# Editing a minibinder against a Hyphomicrobiales alpha/beta fold hydrolase

Target, an alpha/beta fold hydrolase from Hyphomicrobiales: MIAFAAARDHGARIAGAAAMNTVLPGVQPWSKLIADPRIWHFAFHAVPDLPETLVAGRERAYFEFFFNILAGNKAALTEDMRAALVKAYERPEALKAGFDWYRAFERDARHNAKVKPIDTPLFYLRGDADGREIGPYVEGLRAVGAQRLESRVIRNCGEYVPLEAPAQFSQVLRDLRARLETEA

Starting binder: MDEVIKEILEKYGDAISIAEFDVEDGTYKVVSSSFDDEDDASEMAATNVLFLYFKDSPTAYVIFKHFN

Predicted starting complex, target first:
Amino acid sequence: MIAFAAARDHGARIAGAAAMNTVLPGVQPWSKLIADPRIWHFAFHAVPDLPETLVAGRERAYFEFFFNILAGNKAALTEDMRAALVKAYERPEALKAGFDWYRAFERDARHNAKVKPIDTPLFYLRGDADGREIGPYVEGLRAVGAQRLESRVIRNCGEYVPLEAPAQFSQVLRDLRARLETEA
Amino acid sequence: MDEVIKEILEKYGDAISIAEFDVEDGTYKVVSSSFDDEDDASEMAATNVLFLYFKDSPTAYVIFKHFN
């Protein structure tokens, strides 16, 4: 979402942009994702006020569920790291901001439906632990105007890429910068 | 701070952390954080990672989304 918008709106300044494990609201496979019962939290987080009411005071129990589902390499999410995430969410303004991210999806979907060619090089990356194929995400991004799009699967990795695969994460950043310099 | 990064922080700042990544050194410099602790590794606890490469700079901006 942020990377796509930056490439679209600031292409004169941006040499390239990348996103890991994100989906762009309104860009396929969006319709399949919001219908998938395993991704129920998109709908729940978007409800006004109720998520804050139910989660406040129970943050560890709520977010522990997602830590265990989203991580492929669960040992990488150490107790210290889990506690730090929960502590951040315990702040009421942080919890609200997190849910507001999902509440913006309908507006974001309408904005993203305005297809325009994007000449900025884009990279789309996913961990492989959720079992979802990367192809549909790549095709969705191309359909909304991503003309210079490349993709990469990050092996043995769930959604917490910097923690689960720190060496691969750093190397990807270096590889993508080097590619931009040679292809420019 | 770059205008593109300022715009991103204005829109999303409570839900994200931002670091500069020096491609040559492989090092991170946190420039905005959603976390209150001193452990830089906490910024790496993100479900979505975004990064931007600018045409006139060797550094990349790495944006970590923490909430899921």

Every structure and every effect on binding described here is a computed prediction, not a measurement.

## Val49→Leu + Phe67→Pro

Each mutant edits the parent, the best binder so far. Here, binder Val49 pairs its backbone with target Met20 and touches Pro162 and Phe169. Binder Phe67 lies in a loop among target residues that include Phe63, Tyr89, Phe99 and Tyr102.

The mutant ranks lower, and the parent stays. Leu49 loses target Phe169, while Pro67 touches only Leu85 and Tyr89. Either loss of nonpolar contact could be responsible.

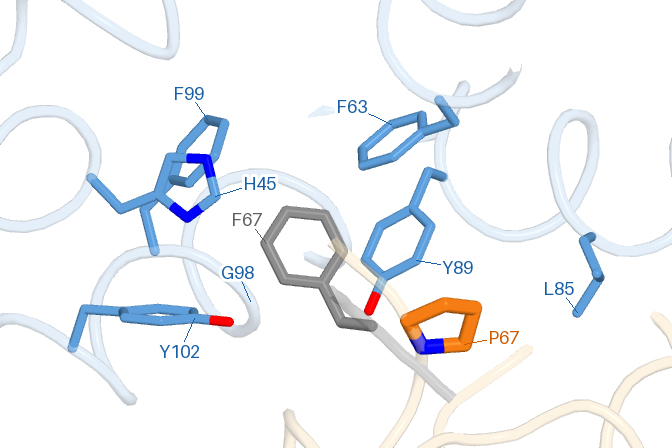
Phe67→Pro with target Phe63, Tyr89, Phe99 and Tyr102; close-ups show the old side chain in gray, the new one in orange and target residues in blue. These views use one predicted model apiece and draw its polar contacts as dashes; the discussion ignores those that don't recur across predictions.

## Ser42→Lys + Thr47→Lys

Both edits fall in a binder loop, where Ser42 grazes target Met81 and Ala84, and Thr47 rests against target Tyr160.

Predicted affinity is lower, so the pair is dropped. Lys42 finds no lasting partner, and Lys47 trades target Tyr160 for a salt bridge with Glu159. The new charge pair may not repay the lost packing.

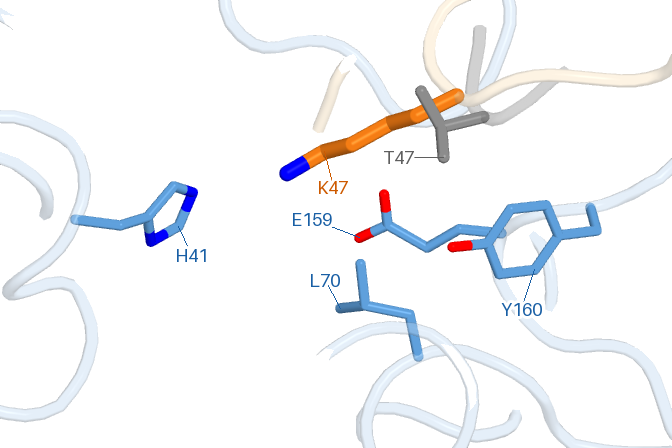
Thr47→Lys with target Glu159 and Tyr160.

## Ala46→Lys + Val49→Met

Binder Ala46 lightly brushes the target loop around Tyr160. Val49 sits against target Met20, Pro162 and Phe169.

This mutant ranks worse and is discarded. Lys46 gains a backbone hydrogen bond with target Leu163, but Met49 touches only Met20 and loses its backbone pairing. A long, flexible side chain may hold this spot less well than compact valine.

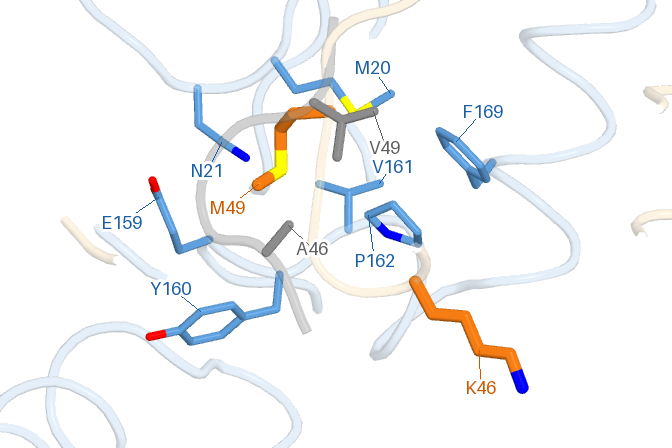
Val49→Met and Ala46→Lys with target Met20, Tyr160, Pro162 and Phe169.

## Asp2→Ser + Tyr53→Phe

Binder Asp2 forms a salt bridge with target Arg13. Tyr53, in the binder's third strand, pairs with target Ala15 and Gly16, lies against Leu176, Arg177 and Leu180, and hydrogen-bonds to the Leu173 backbone.

The ranking is about the same, and the parent is retained. Phe53 keeps the strand pairing and packing. The salt bridge and the bond to target Leu173 disappear, suggesting that neither is essential.

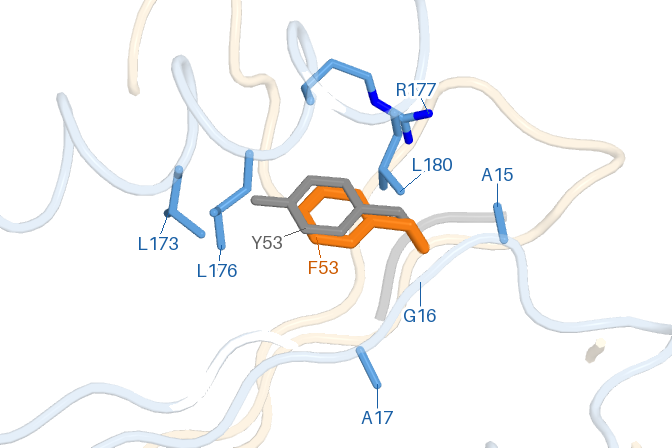
Tyr53→Phe with target Leu173, Leu176, Arg177 and Leu180.

## Leu50→Asn + Lys65→Trp

Binder Leu50, in the third strand, touches target Ile2 and Ala3. Lys65, in the fourth, lies against target Trp101.

The mutant ranks higher and becomes the parent. Asn50 keeps both contacts and adds a hydrogen bond to the target Ala3 backbone, while Trp65 offers Trp101 a broad aromatic surface. Either could explain the gain. Elsewhere, binder Phe67 loses its backbone bond to target Tyr89.

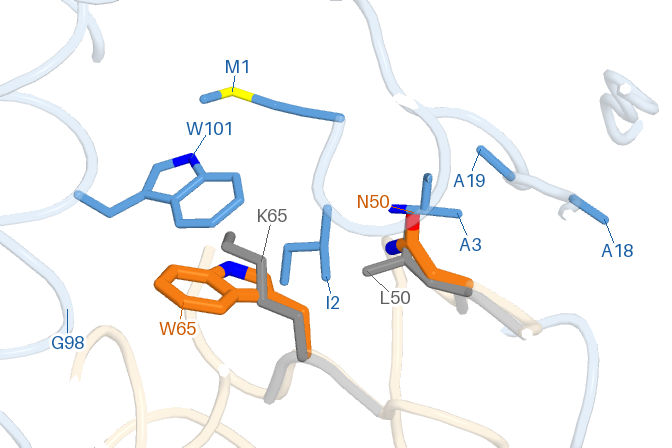
Leu50→Asn and Lys65→Trp with target Ile2, Ala3 and Trp101.

## Asp40→Pro + Phe64→Met

Binder loop residue Asp40 has no persistent target contact, whereas Phe64 meets target Pro162 and Phe169.

Predicted affinity is essentially unchanged, and neither edit is kept. Neither new residue holds a contact. Binder Val49 covers the same target pair, which may make the Phe64 ring dispensable.

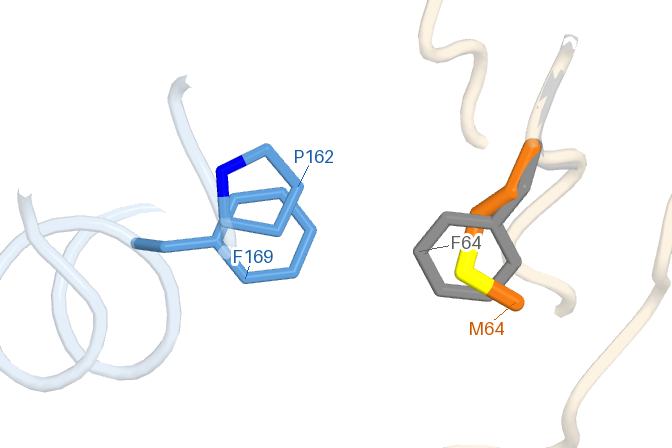
Phe64→Met with target Pro162 and Phe169.

## Phe51→Tyr + Val62→Thr

Binder Phe51 pairs its backbone with target Ala18 and sets its ring among Met20, Phe169, Leu173 and Leu176. Val62 also touches target Phe169 and Leu173.

The combination is expected to hurt and is rejected. The binder shifts: Tyr51 leaves target Leu176 and reaches Pro162, and Thr62 loses its contacts. Both edits bring a hydroxyl to a hydrophobic patch, where shedding water is probably costly.

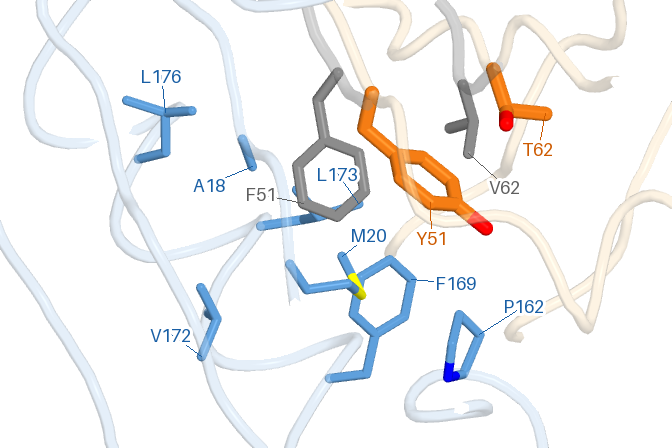
Phe51→Tyr and Val62→Thr with target Met20, Phe169, Leu173 and Leu176.

## Ser42→Val + Ala46→Val

These small binder loop residues only skim the target, Ser42 near Met81 and Ala84, and Ala46 near Tyr160 and Pro162.

The parent stays, because the mutant ranks lower. Val42 makes no lasting contact and Val46 only faint ones, while neighboring binder Met44 loses target Pro162 and Ala45 loses Leu85. Branched side chains may disturb how the loop lies.

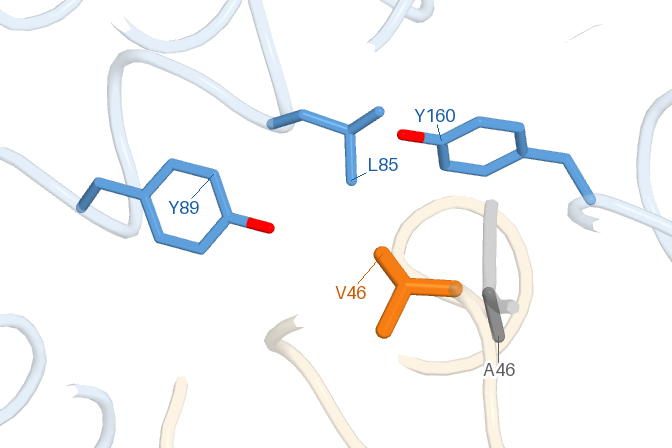
Ala46→Val with target Leu85, Tyr89 and Tyr160.

## Val4→Ile + Tyr53→Phe

Val4, in the binder's helix, touches target His10. Tyr53 lies against target Leu176, Arg177 and Leu180 and bonds to the Leu173 backbone.

The mutant ranks level with the parent and is set aside. Ile4 additionally reaches target Arg13, and Phe53 keeps the packing. Again the tyrosine hydroxyl appears optional.

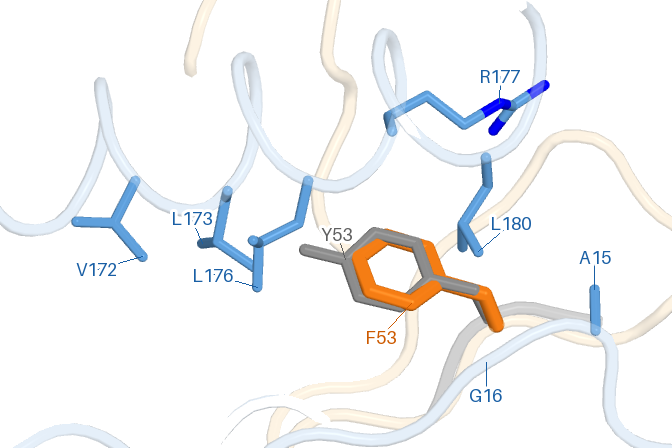
Tyr53→Phe with target Leu173, Leu176, Arg177 and Leu180.

## Tyr12→Asp + Tyr53→Asp

Two binder rings give way to acids: helical Tyr12, which touches target Ile2 and Trp101, and Tyr53, beside target Leu176, Arg177 and Leu180.

Predicted affinity hardly moves, so the parent stands. Asp12 is left with glancing contacts. Asp53 loses target Leu176 but keeps the strand pairing and forms a salt bridge with Arg177, which may offset the missing ring.

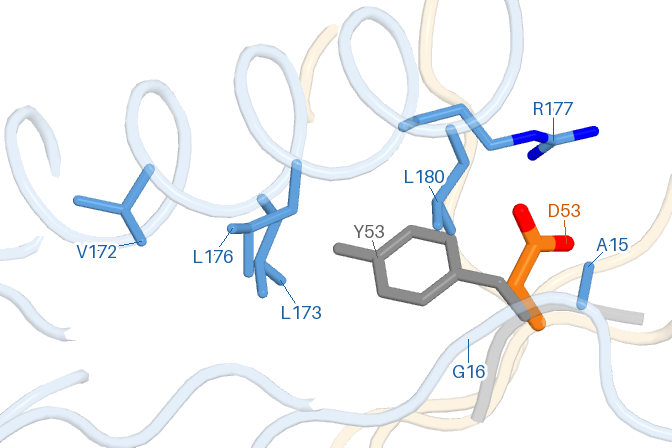
Tyr53→Asp with target Leu176, Arg177 and Leu180.

## Phe51→Lys + Phe67→Pro

Binder Phe51 occupies the patch formed by target Ala18, Met20, Phe169, Leu173 and Leu176. In this parent, Phe67 touches only target Tyr89.

The mutant ranks far worse and is dropped. The prediction no longer places the binder reliably. Pro67 appeared earlier without such a collapse, so a charge buried at position 51 is the likelier cause, although the edit is not tested alone.

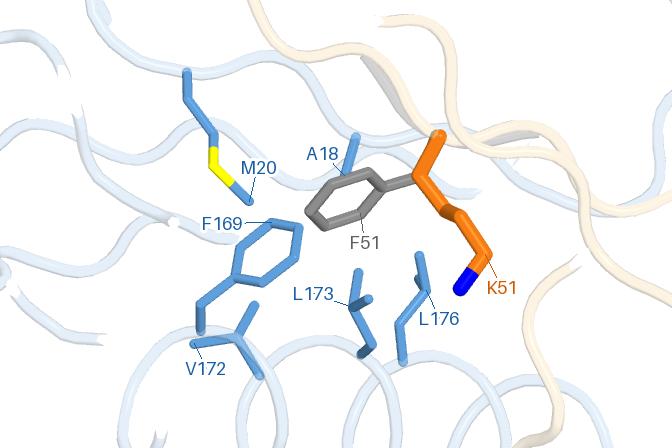
Phe51→Lys with target Met20, Phe169, Leu173 and Leu176.

## Asp40→Thr + Ser57→Trp

Binder Asp40 has no regular partner on the target. Ser57, in the loop after the third strand, hydrogen-bonds through its backbone to target Arg177.

These edits are expected to hurt and are not kept. Neither new residue holds a contact, and the bond to target Arg177 is gone. Tryptophan may suit this loop poorly.

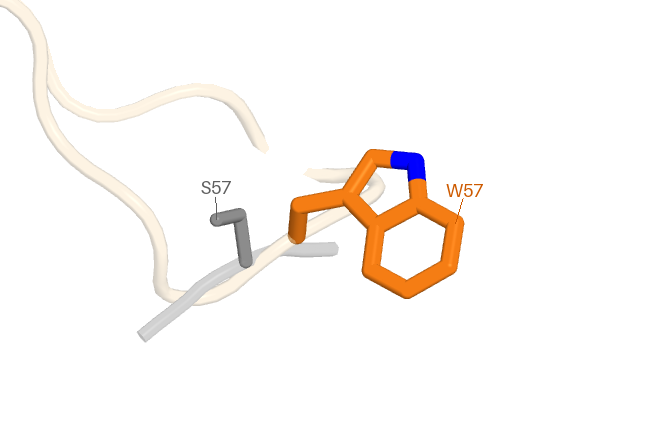
Ser57→Trp, with no target residue near enough to be drawn.

## Ile8→Thr + Asp36→Leu

Ile8, in the binder's helix, rests on target Ile2. Loop residue Asp36 makes no sustained target contact.

The ranking shows no real change, and the parent continues. Thr8 only grazes target Ile2, while Leu36 picks up Arg91. The loss and gain may cancel, or both may be minor.

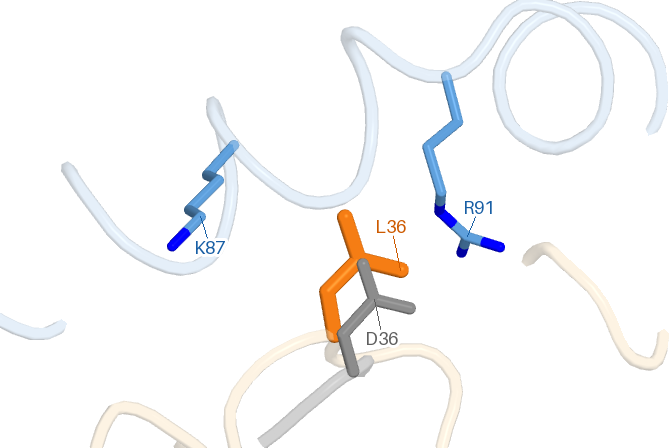
Asp36→Leu with target Lys87 and Arg91.

## Val49→Ala + Phe54→Tyr

Binder Val49 pairs with target Met20 and touches Pro162 and Phe169. Phe54 lies along target Arg13 and Ile14.

Predicted affinity is lower, and the mutant is discarded. Tyr54 preserves its contacts, but Ala49 loses target Pro162 and the backbone bond to Met20. Larger and smaller replacements have now all shed contacts, suggesting that valine fits closely, though each came with a second edit.

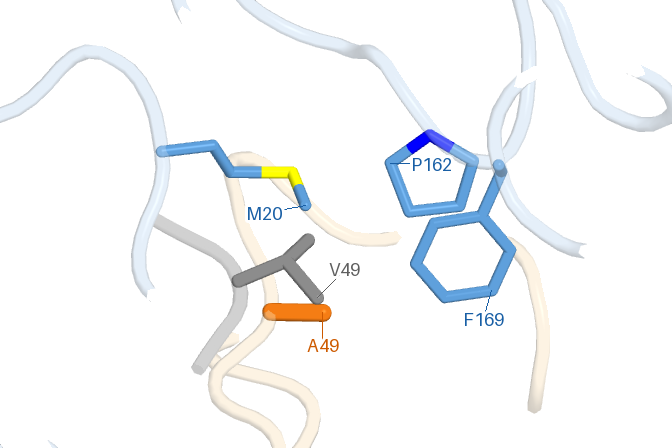
Val49→Ala with target Met20, Pro162 and Phe169.

## Asn50→Met + Tyr53→Trp

Binder Asn50 touches target Ile2 and hydrogen-bonds to the Ala3 backbone. Tyr53 sits between target Gly16 and the helix bearing Leu176, Arg177 and Leu180.

The mutant ranks about equally, leaving the parent in place. Met50 gives up the hydrogen bond but reaches target Ala19, and Trp53 extends to Ala17 and Ala18 while losing the bond to Leu173. Added packing may simply balance the lost polar contacts.

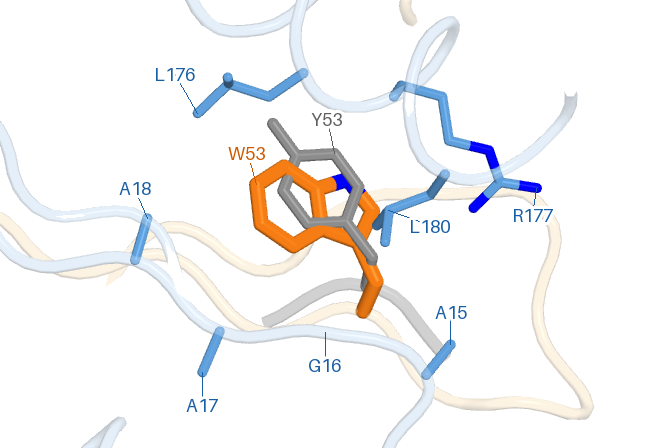
Tyr53→Trp with target Ala17, Ala18, Leu176, Arg177 and Leu180.

## Val4→Ile + Asp14→Asn

Binder Val4 contacts target His10, and loop residue Asp14 lies against target Glu93.

This mutant ranks better and takes over as the parent. Ile4 adds target Arg13, Asn14 stays beside Glu93, and binder Phe67 regains its backbone bond to target Tyr89. Ile4 brought no gain alongside Phe53, so relief of repulsion between two acids is a plausible, unproven explanation.

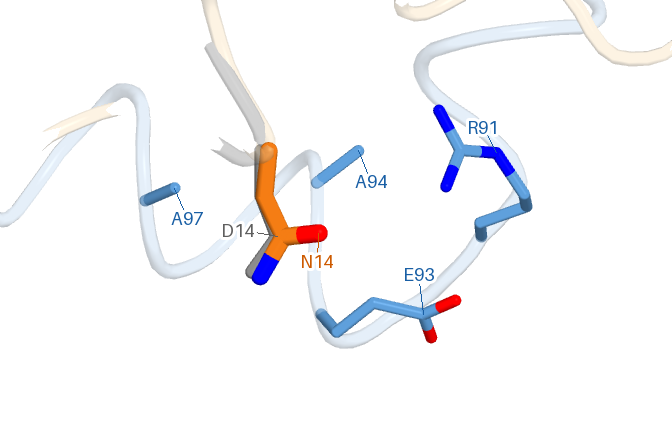
Asp14→Asn with target Arg91, Glu93, Ala94 and Ala97.

## Lys55→Leu + Ser57→Glu

Binder Lys55 runs along target Ala12 to Ala15, pairs with Arg13 and hydrogen-bonds to the Gly11 backbone. Ser57 bonds through its backbone to target Arg177.

The mutant ranks lower, so both edits are dropped. Glu57 keeps the backbone bond but forms no salt bridge. Leu55 loses target Gly11, Ala12 and Ile14, probably because it lacks lysine's reach and amino group.

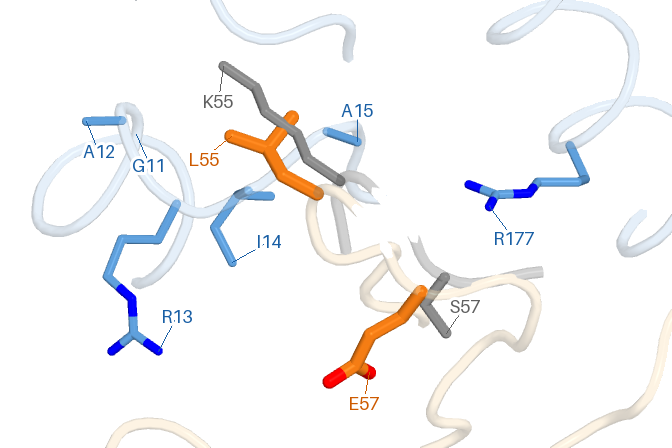
Lys55→Leu and Ser57→Glu with target Gly11, Ala12, Arg13, Ile14 and Arg177.

## Phe35→Met + Phe51→Ile

Binder loop residue Phe35 touches target Ala84, Leu85 and Ala88. Phe51 contacts target Ala18, Met20, Phe169, Leu173 and Leu176.

Predicted affinity is higher, and both edits are carried forward. Met35 retains target Ala84 and Leu85, and Ile51 retains the strand pairing, Ala18 and Leu173. These reduced contacts do not explain the gain. Isoleucine, nonpolar and well suited to strands, may let the binder settle better, as binder Asn50 gains a hydrogen bond to the target Ile2 backbone. Met35 could also contribute.

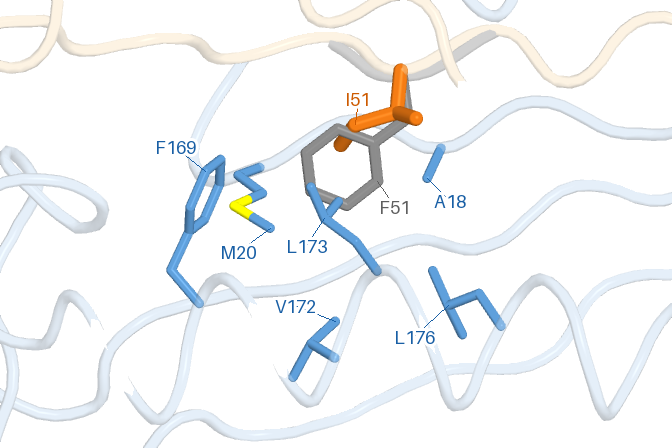
Phe51→Ile with target Ala18, Met20, Phe169, Leu173 and Leu176.

## The resulting design

The best design carries Val4→Ile + Asp14→Asn + Phe35→Met + Leu50→Asn + Phe51→Ile + Lys65→Trp. It ranks far higher than the starting binder, and its interface is predicted with confidence.

Final binder: MDEIIKEILEKYGNAISIAEFDVEDGTYKVVSSSMDDEDDASEMAATNVNILYFKDSPTAYVIFWHFN

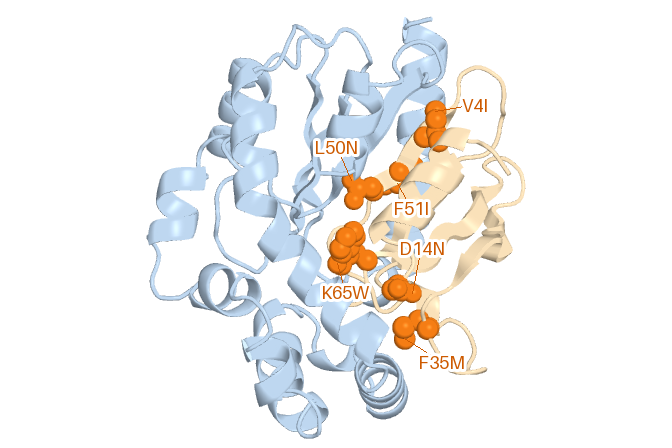
The whole final complex, with the target in pale blue, the binder in pale orange and side chains that differ from the start as orange spheres.

## What this target wants from a binder

The predictions favor a binder strand that pairs with the target's, through backbone bonds from binder positions 49, 51, 53 and 55 to target Met20, Ala18, Gly16, Ala15 and Arg13. Because edits came in pairs, individual preferences remain inferences.

Along this stretch, the favored side chains are valine at 49, against target Met20, Pro162 and Phe169; a nonpolar residue such as isoleucine at 51, beside target Leu173; and lysine at 55, reaching the target Gly11 backbone. Asparagine at 50 can bond to the target backbone at Ile2 and Ala3, though methionine appears tolerated. Position 53 is permissive, accepting aromatic rings or an aspartate that pairs with target Arg177.

Around the strand, the higher-ranking designs place tryptophan at binder position 65 against target Trp101, a neutral residue at 14 beside target Glu93, isoleucine at 4 near target His10 and Arg13, and methionine at 35 on target Ala84 and Leu85.

Above all, the predictions argue against a charge at binder position 51. They also disfavor hydroxyls facing target Phe169 and Leu173, resizing binder Val49, enlarging the small loop residues at 42, 46 and 57, and proline at 67.